Biochemist: The target is the bacterial nucleoid-associated protein E2P07_02545.

Its sequence is: MQTKNLQQLMKQAQKMQEKLESQMVDLRIEASSGGGMVQVSMDGKKELLSMVIDPESVDPDDLEMLQDLILAAVNEAGRKVDAALSDHLGGMTQGLLGH

The starting minibinder is: MEELIKQMAHILLVRLGAELLSEEEVEEIVEATPEEFPEALEMLERRVRRLRRRVRRARRRGERRRARRLRRRYRDADFKVRQIDIFIRMM

Every structure and binding effect we discuss is predicted by computation, not measured.

What happens in the first trial, with F79T in the binder's fourth helix?

Structural biologist: It is predicted to bind far worse, so the starting design stays. Phe79 lies against the target's Leu20, Glu21, Met24, Lys45 and Leu85, whereas the threonine variant cannot be placed reliably on the target. A small, polar side chain probably leaves this largely nonpolar surface unfilled.

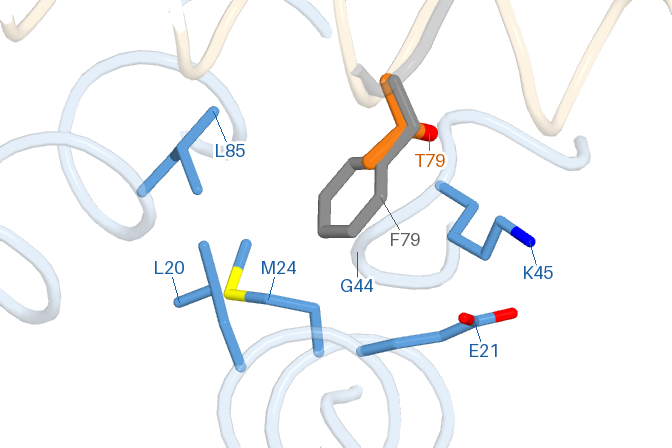
F79T laid onto the earlier pose, with the old side chain gray, the new one orange and target residues, including Leu20, Met24 and Leu85, blue. The close-ups each come from a single predicted structure, whose polar contacts are dashed; the discussion ignores those that don't recur across predictions.

Biochemist: What about A18K, in the first helix?

Structural biologist: It scores above the starting design and is carried forward. Neither alanine nor lysine makes a lasting contact with the target here, so the contacts don't explain the gain.

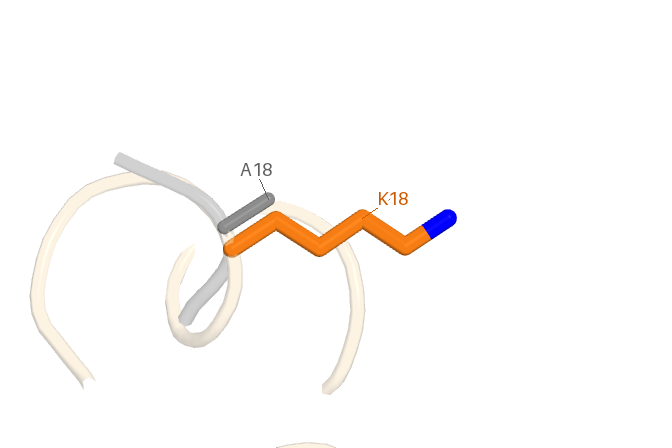
A18K, with no target residue near enough to be drawn.

Biochemist: How does L12P fare in that same helix?

Structural biologist: The modelled interaction gets weaker, and leucine stays. Leu12 rests against the target's Gln17, while proline leaves the binding arrangement uncertain. Proline lacks the backbone hydrogen that a helix uses for hydrogen bonding, so it may distort this stretch as well as remove the leucine contact.

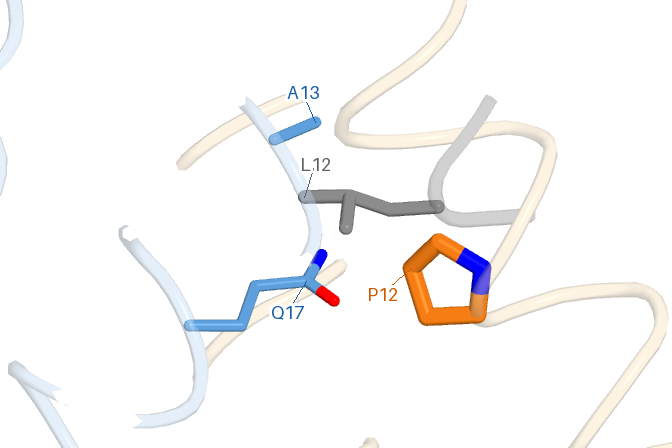
L12P with target residues Ala13 and Gln17.

Biochemist: And I11K, one position earlier?

Structural biologist: That is expected to hurt badly, and it is dropped. Ile11 nestles against the target's Leu9 and Met10, but no dependable complex emerges with lysine. The likely problem is the cost of burying a charge against two hydrophobic side chains.

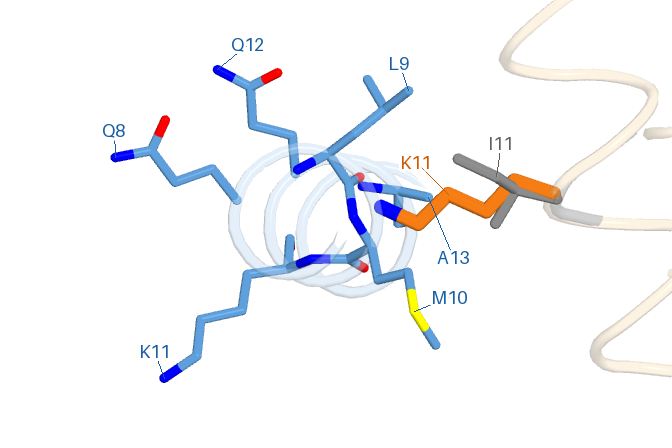
I11K superimposed on the earlier pose, with target residues including Leu9, Met10 and Ala13.

Biochemist: In the fourth helix, what does D76E do?

Structural biologist: It scores below the best design so far and isn't kept. In the current model, Asp76 forms a salt bridge with the target's Lys45 while sitting near the target's negatively charged Glu21. Glutamate, one carbon longer, loses the bridge but remains near Glu21, apparently keeping the repulsion without the compensating attraction.

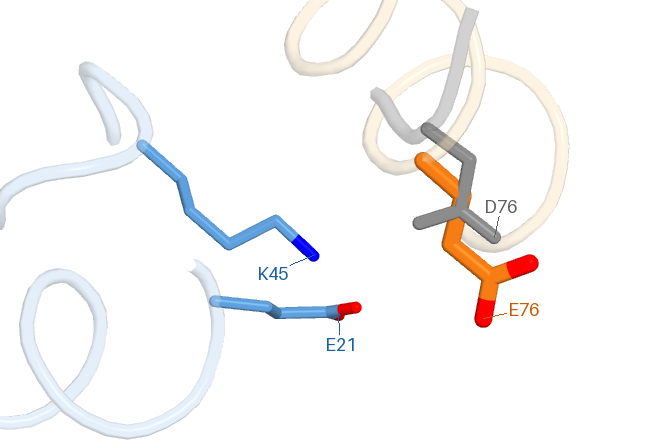
D76E with the target's Glu21 and Lys45.

Biochemist: What comes of K80H, a turn further along?

Structural biologist: Predicted binding is much worse, so lysine remains. Lys80 only grazes the target's Gln17, yet the histidine variant has no well-defined position on the target. Histidine is shorter and mostly uncharged, which might matter, but so faint a contact doesn't account for so large an effect.

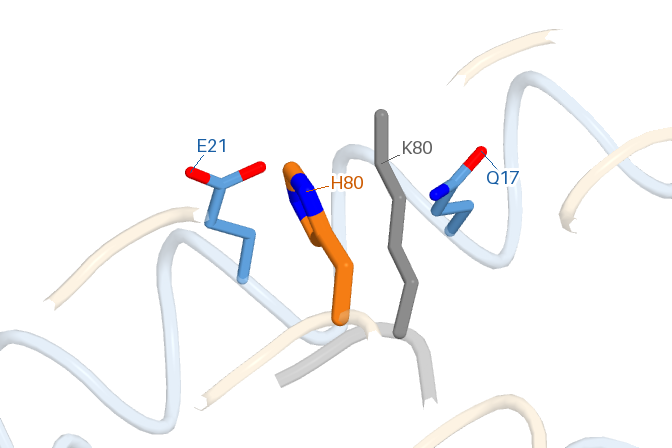
K80H with the target's Gln17 and Glu21.

Biochemist: How about R71I, earlier in that helix?

Structural biologist: It is inferior by the score and is set aside. Arg71 makes a salt bridge with the target's Glu47, while isoleucine finds no consistent partner. The binder's Arg75 also loses its bridge to the target's Asp43. This suggests that the acidic residues of this target loop are best met by positive side chains.

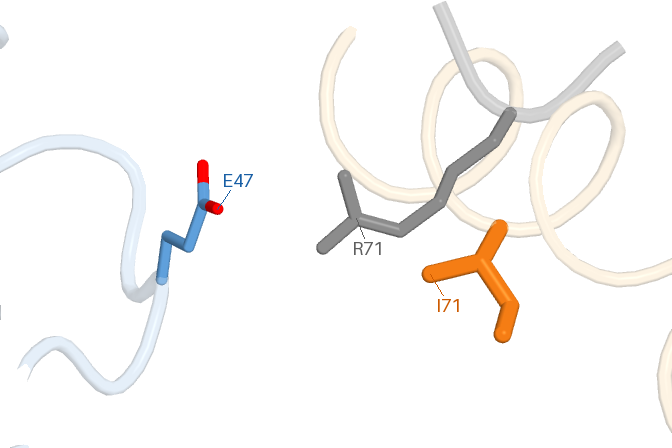
R71I with target residue Glu47.

Biochemist: What is the result for R82W, also in the fourth helix?

Structural biologist: The modelled interaction becomes much weaker, so arginine stays. Arg82 lies along the target's Lys46 and Leu85, despite sharing a positive charge with that lysine. With tryptophan, the binder's placement is unreliable. A rigid, bulky ring may not fit where a flexible, charged chain does.

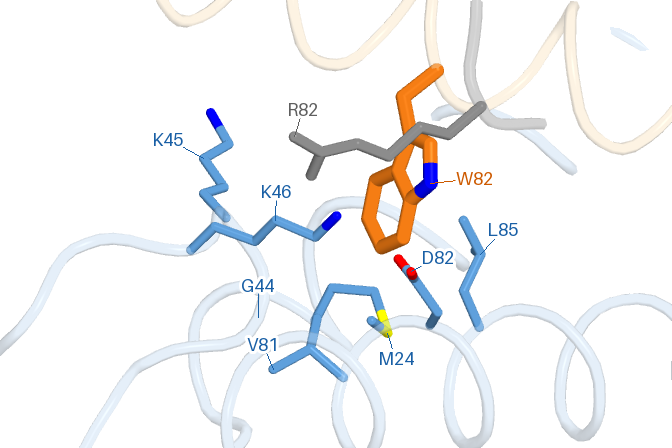
R82W with target residues including Lys46, Asp82 and Leu85.

Biochemist: Back in the first helix, how does I11L compare?

Structural biologist: It is predicted to bind worse, and isoleucine is retained. Leucine keeps the contacts with the target's Leu9 and Met10 and even reaches its Leu6, so no lost contact explains the result. Perhaps isoleucine's branching fits better. Touching more of the target doesn't guarantee a better design.

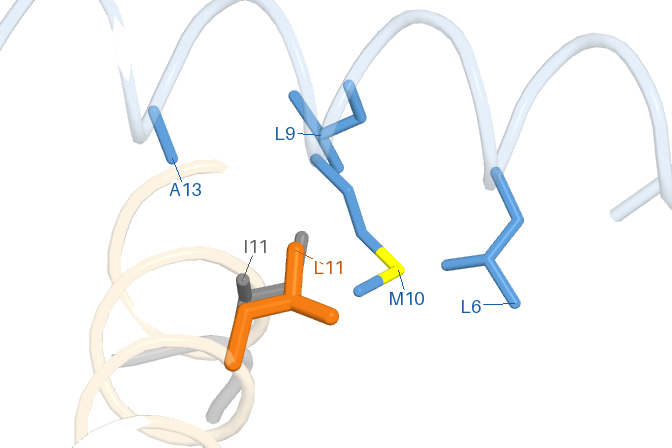
I11L with the target's Leu6, Leu9, Met10 and Ala13.

Biochemist: And R15M, a turn along that helix?

Structural biologist: The modelled interaction gets stronger, making this the best design so far. Arg15 leans on the target's Gln14 and hydrogen-bonds to its Gln17, and methionine keeps only the Gln14 contact. The hydrogen bond may be worth less than the cost of drawing a charged group partly out of water, a cost methionine avoids.

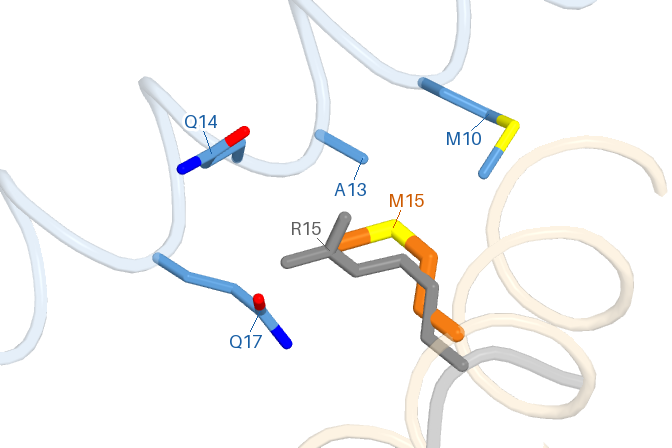
R15M with target residues Met10, Ala13, Gln14 and Gln17.

Biochemist: What does the charge reversal R82E do in the fourth helix?

Structural biologist: It scores far below the best design so far and is discarded. In this model, Arg82 touches the target's Lys46 and Leu85 and forms a salt bridge with its Asp82. Glutamate yields no trustworthy arrangement. Although it could attract Lys46, it would repel Asp82. Together with the tryptophan result, this suggests that arginine's shape and charge both suit the site.

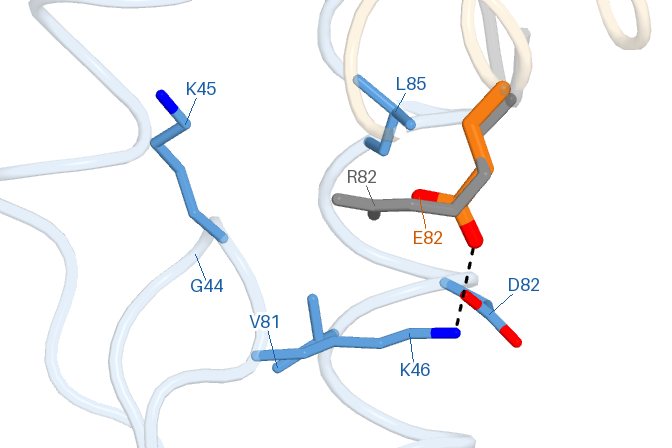
R82E with target residues including Lys45, Lys46, Asp82 and Leu85.

Biochemist: What about M1N, in the loop at the binder's start?

Structural biologist: Predicted binding is essentially unchanged, and methionine stays. Either side chain touches the target's Leu97, so this contact doesn't seem to require a hydrophobic residue.

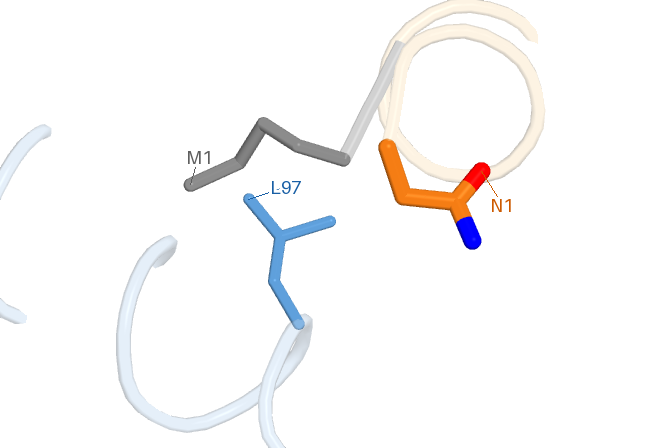
M1N with the target's Leu97.

Biochemist: How does K80R turn out in the fourth helix?

Structural biologist: It is expected to hurt and isn't adopted. Arginine settles against the target's Gln17, which lysine only brushes, but the binder's Leu12 loses contact with the target's Met16. The larger group may disturb nearby packing. Since arginine keeps the positive charge, charge alone can't explain the preference for lysine.

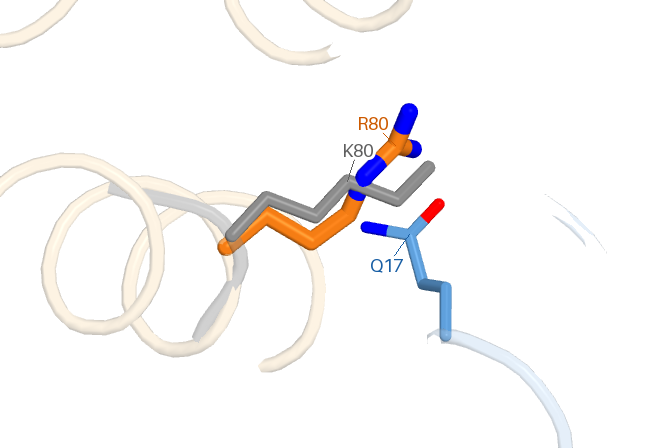
K80R with target residue Gln17.

Biochemist: And I86W, toward the end of that helix?

Structural biologist: This mutation is predicted to bind better and is carried forward. Ile86 contacts the target's Leu85, Ser86 and Leu89. Tryptophan gives up Leu85, keeps the other two, reaches Gly90 and hydrogen-bonds to Ser86. Elsewhere, the binder's Arg75 gains packing against the target's Glu47. Glycine has no side chain, so it plausibly leaves room for the broad ring, which also carries a hydrogen-bond donor.

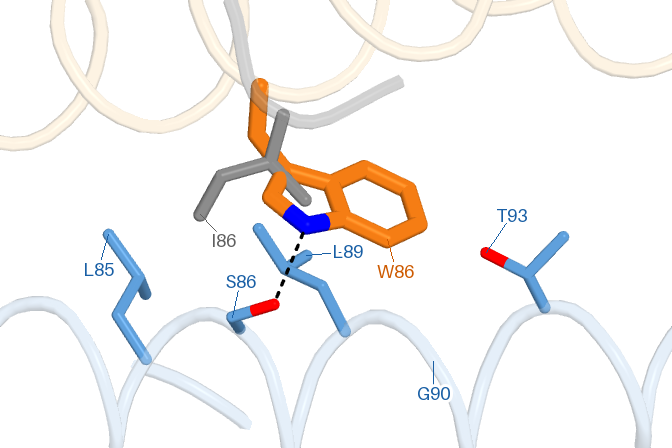
I86W with the target's Leu85, Ser86, Leu89, Gly90 and Thr93.

Biochemist: What happens with F79H, in the same helix?

Structural biologist: It is far inferior by the score, so phenylalanine remains. Phe79 still sits among the target's Leu20, Glu21, Met24, Lys45 and Leu85, and the histidine variant finds no convincing placement. Given the threonine result too, the site seems to need a large nonpolar group, and a smaller, polar ring is no substitute.

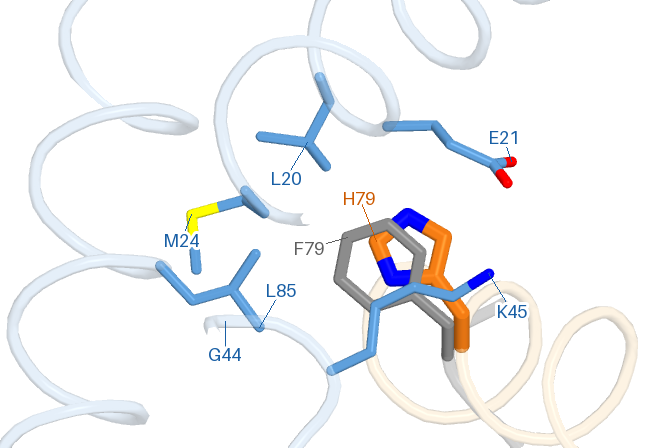
F79H overlaid on the earlier pose, with target residues including Leu20, Met24 and Leu85.

Biochemist: What does H10Y do in the first helix?

Structural biologist: It is superior by the score and joins the design. Neither histidine nor tyrosine touches the target consistently. An effect on the binder's own fold is possible, but the contacts offer no explanation.

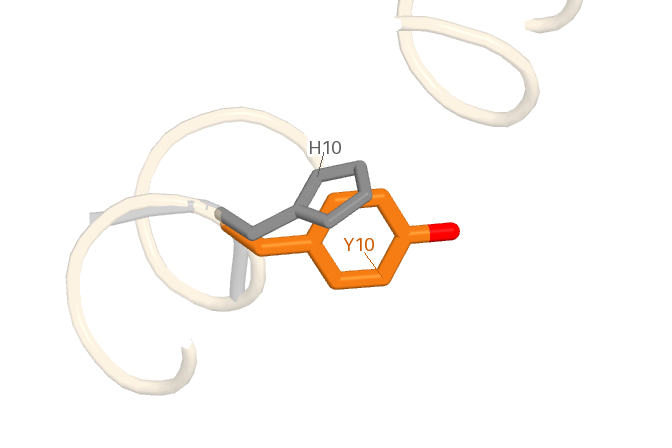
H10Y, with no target residue close enough to show.

Biochemist: How about F87Y, in the fourth helix?

Structural biologist: The modelled interaction gets far weaker, and the mutation is dropped. Phe87 lies against the target's Met16 and Leu89. Tyrosine keeps Leu89 and hydrogen-bonds to the target's Thr93, but loses Met16. In the binder's first helix, Leu4 gains contact with the target's Leu9, while Met8 and Leu12 part from the target's Met16 and Gln17, respectively. Accommodating the hydroxyl may shift the interface at a cost the new bond can't repay.

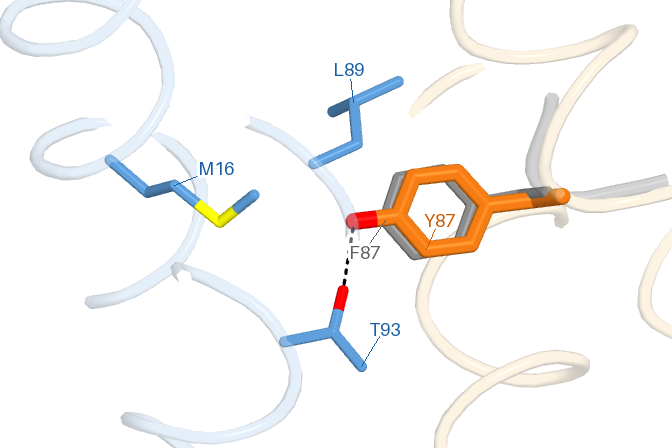
F87Y with target residues Met16, Leu89 and Thr93.

Biochemist: And M1K, at the binder's first residue?

Structural biologist: It scores about level with the best design so far, which stays as it is. Met1 now touches the target's Thr93 and Leu97, and lysine keeps only Leu97. As with asparagine, the chain end appears tolerant, perhaps because it is flexible and exposed to water.

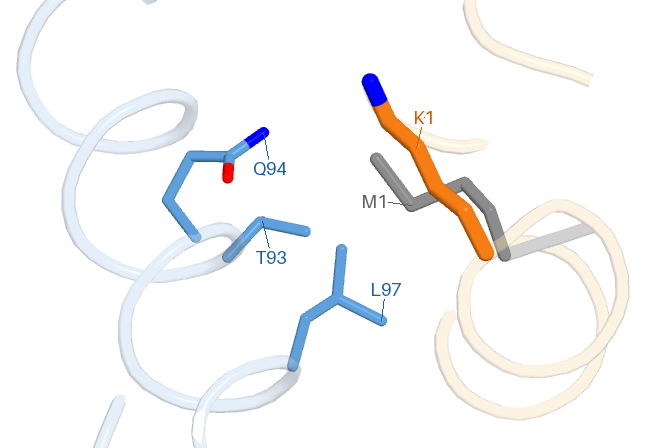
M1K with the target's Thr93, Gln94 and Leu97.

Biochemist: What comes of Q7M, in the first helix?

Structural biologist: It is predicted to bind much worse, so glutamine stays. Both side chains rest on the target's Leu9. Elsewhere, the binder's Trp86 gains contact with the target's Thr93, and the binder's Leu12 loses the target's Gln17. That hints at a shift in how the binder sits, though it doesn't clearly explain a drop this large.

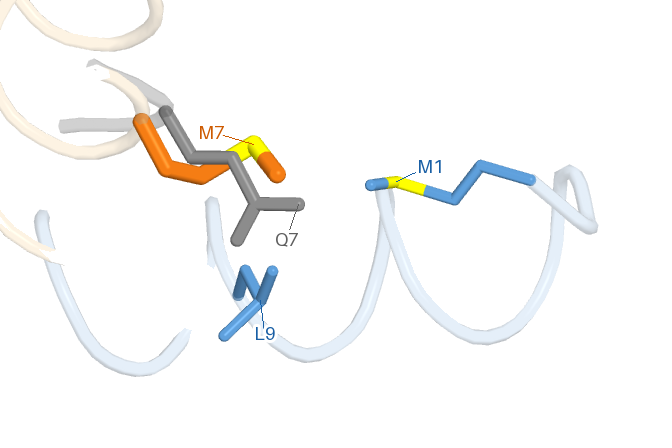
Q7M with the target's Met1 and Leu9.

Biochemist: Which design is best overall?

Structural biologist: The one carrying H10Y+R15M+A18K+I86W, which is predicted to bind far better than the start and has a confidently modelled interface.

Its sequence is: MEELIKQMAYILLVMLGKELLSEEEVEEIVEATPEEFPEALEMLERRVRRLRRRVRRARRRGERRRARRLRRRYRDADFKVRQIDWFIRMM

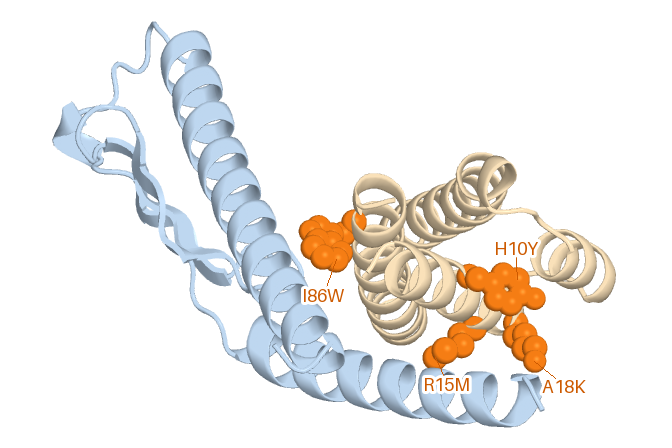
The whole final complex, with the target pale blue, the binder pale orange and the side chains changed by H10Y+R15M+A18K+I86W as orange spheres.

Biochemist: So what does this target want from a binder?

Structural biologist: The predictions favor two helices presenting a hydrophobic face with charged edges. In the binder's fourth helix, they favor nonpolar rings at Phe79, against the target's Leu20, Met24 and Leu85, and at Phe87, against its Met16 and Leu89. The binder's Trp86 adds a broad ring over the target's Leu89 and Gly90, with a hydrogen bond to its Ser86.

In the first helix, they favor Ile11 against the target's Leu6, Leu9 and Met10, Leu12 against its Gln17, an uncharged Met15 against its Gln14, and a polar Gln7 beside its Leu9. The binder's Tyr10 and Lys18 are expected to help without steady contact, while its first residue tolerates both changes tried.

At the edges, the predictions favor the binder's Arg71 and Arg75 near the target loop bearing Asp43 and Glu47, and its Arg82 opposite the target's Asp82, with the binder's Asp76 and Lys80 left as they are. They disfavor polar or charged replacements at binder positions 11, 79 and 87, proline at 12, and loss of arginine at 71 or 82. Even conservative swaps such as I11L, D76E, K80R and F87Y are expected to hurt, so exact shape appears to matter alongside chemical class.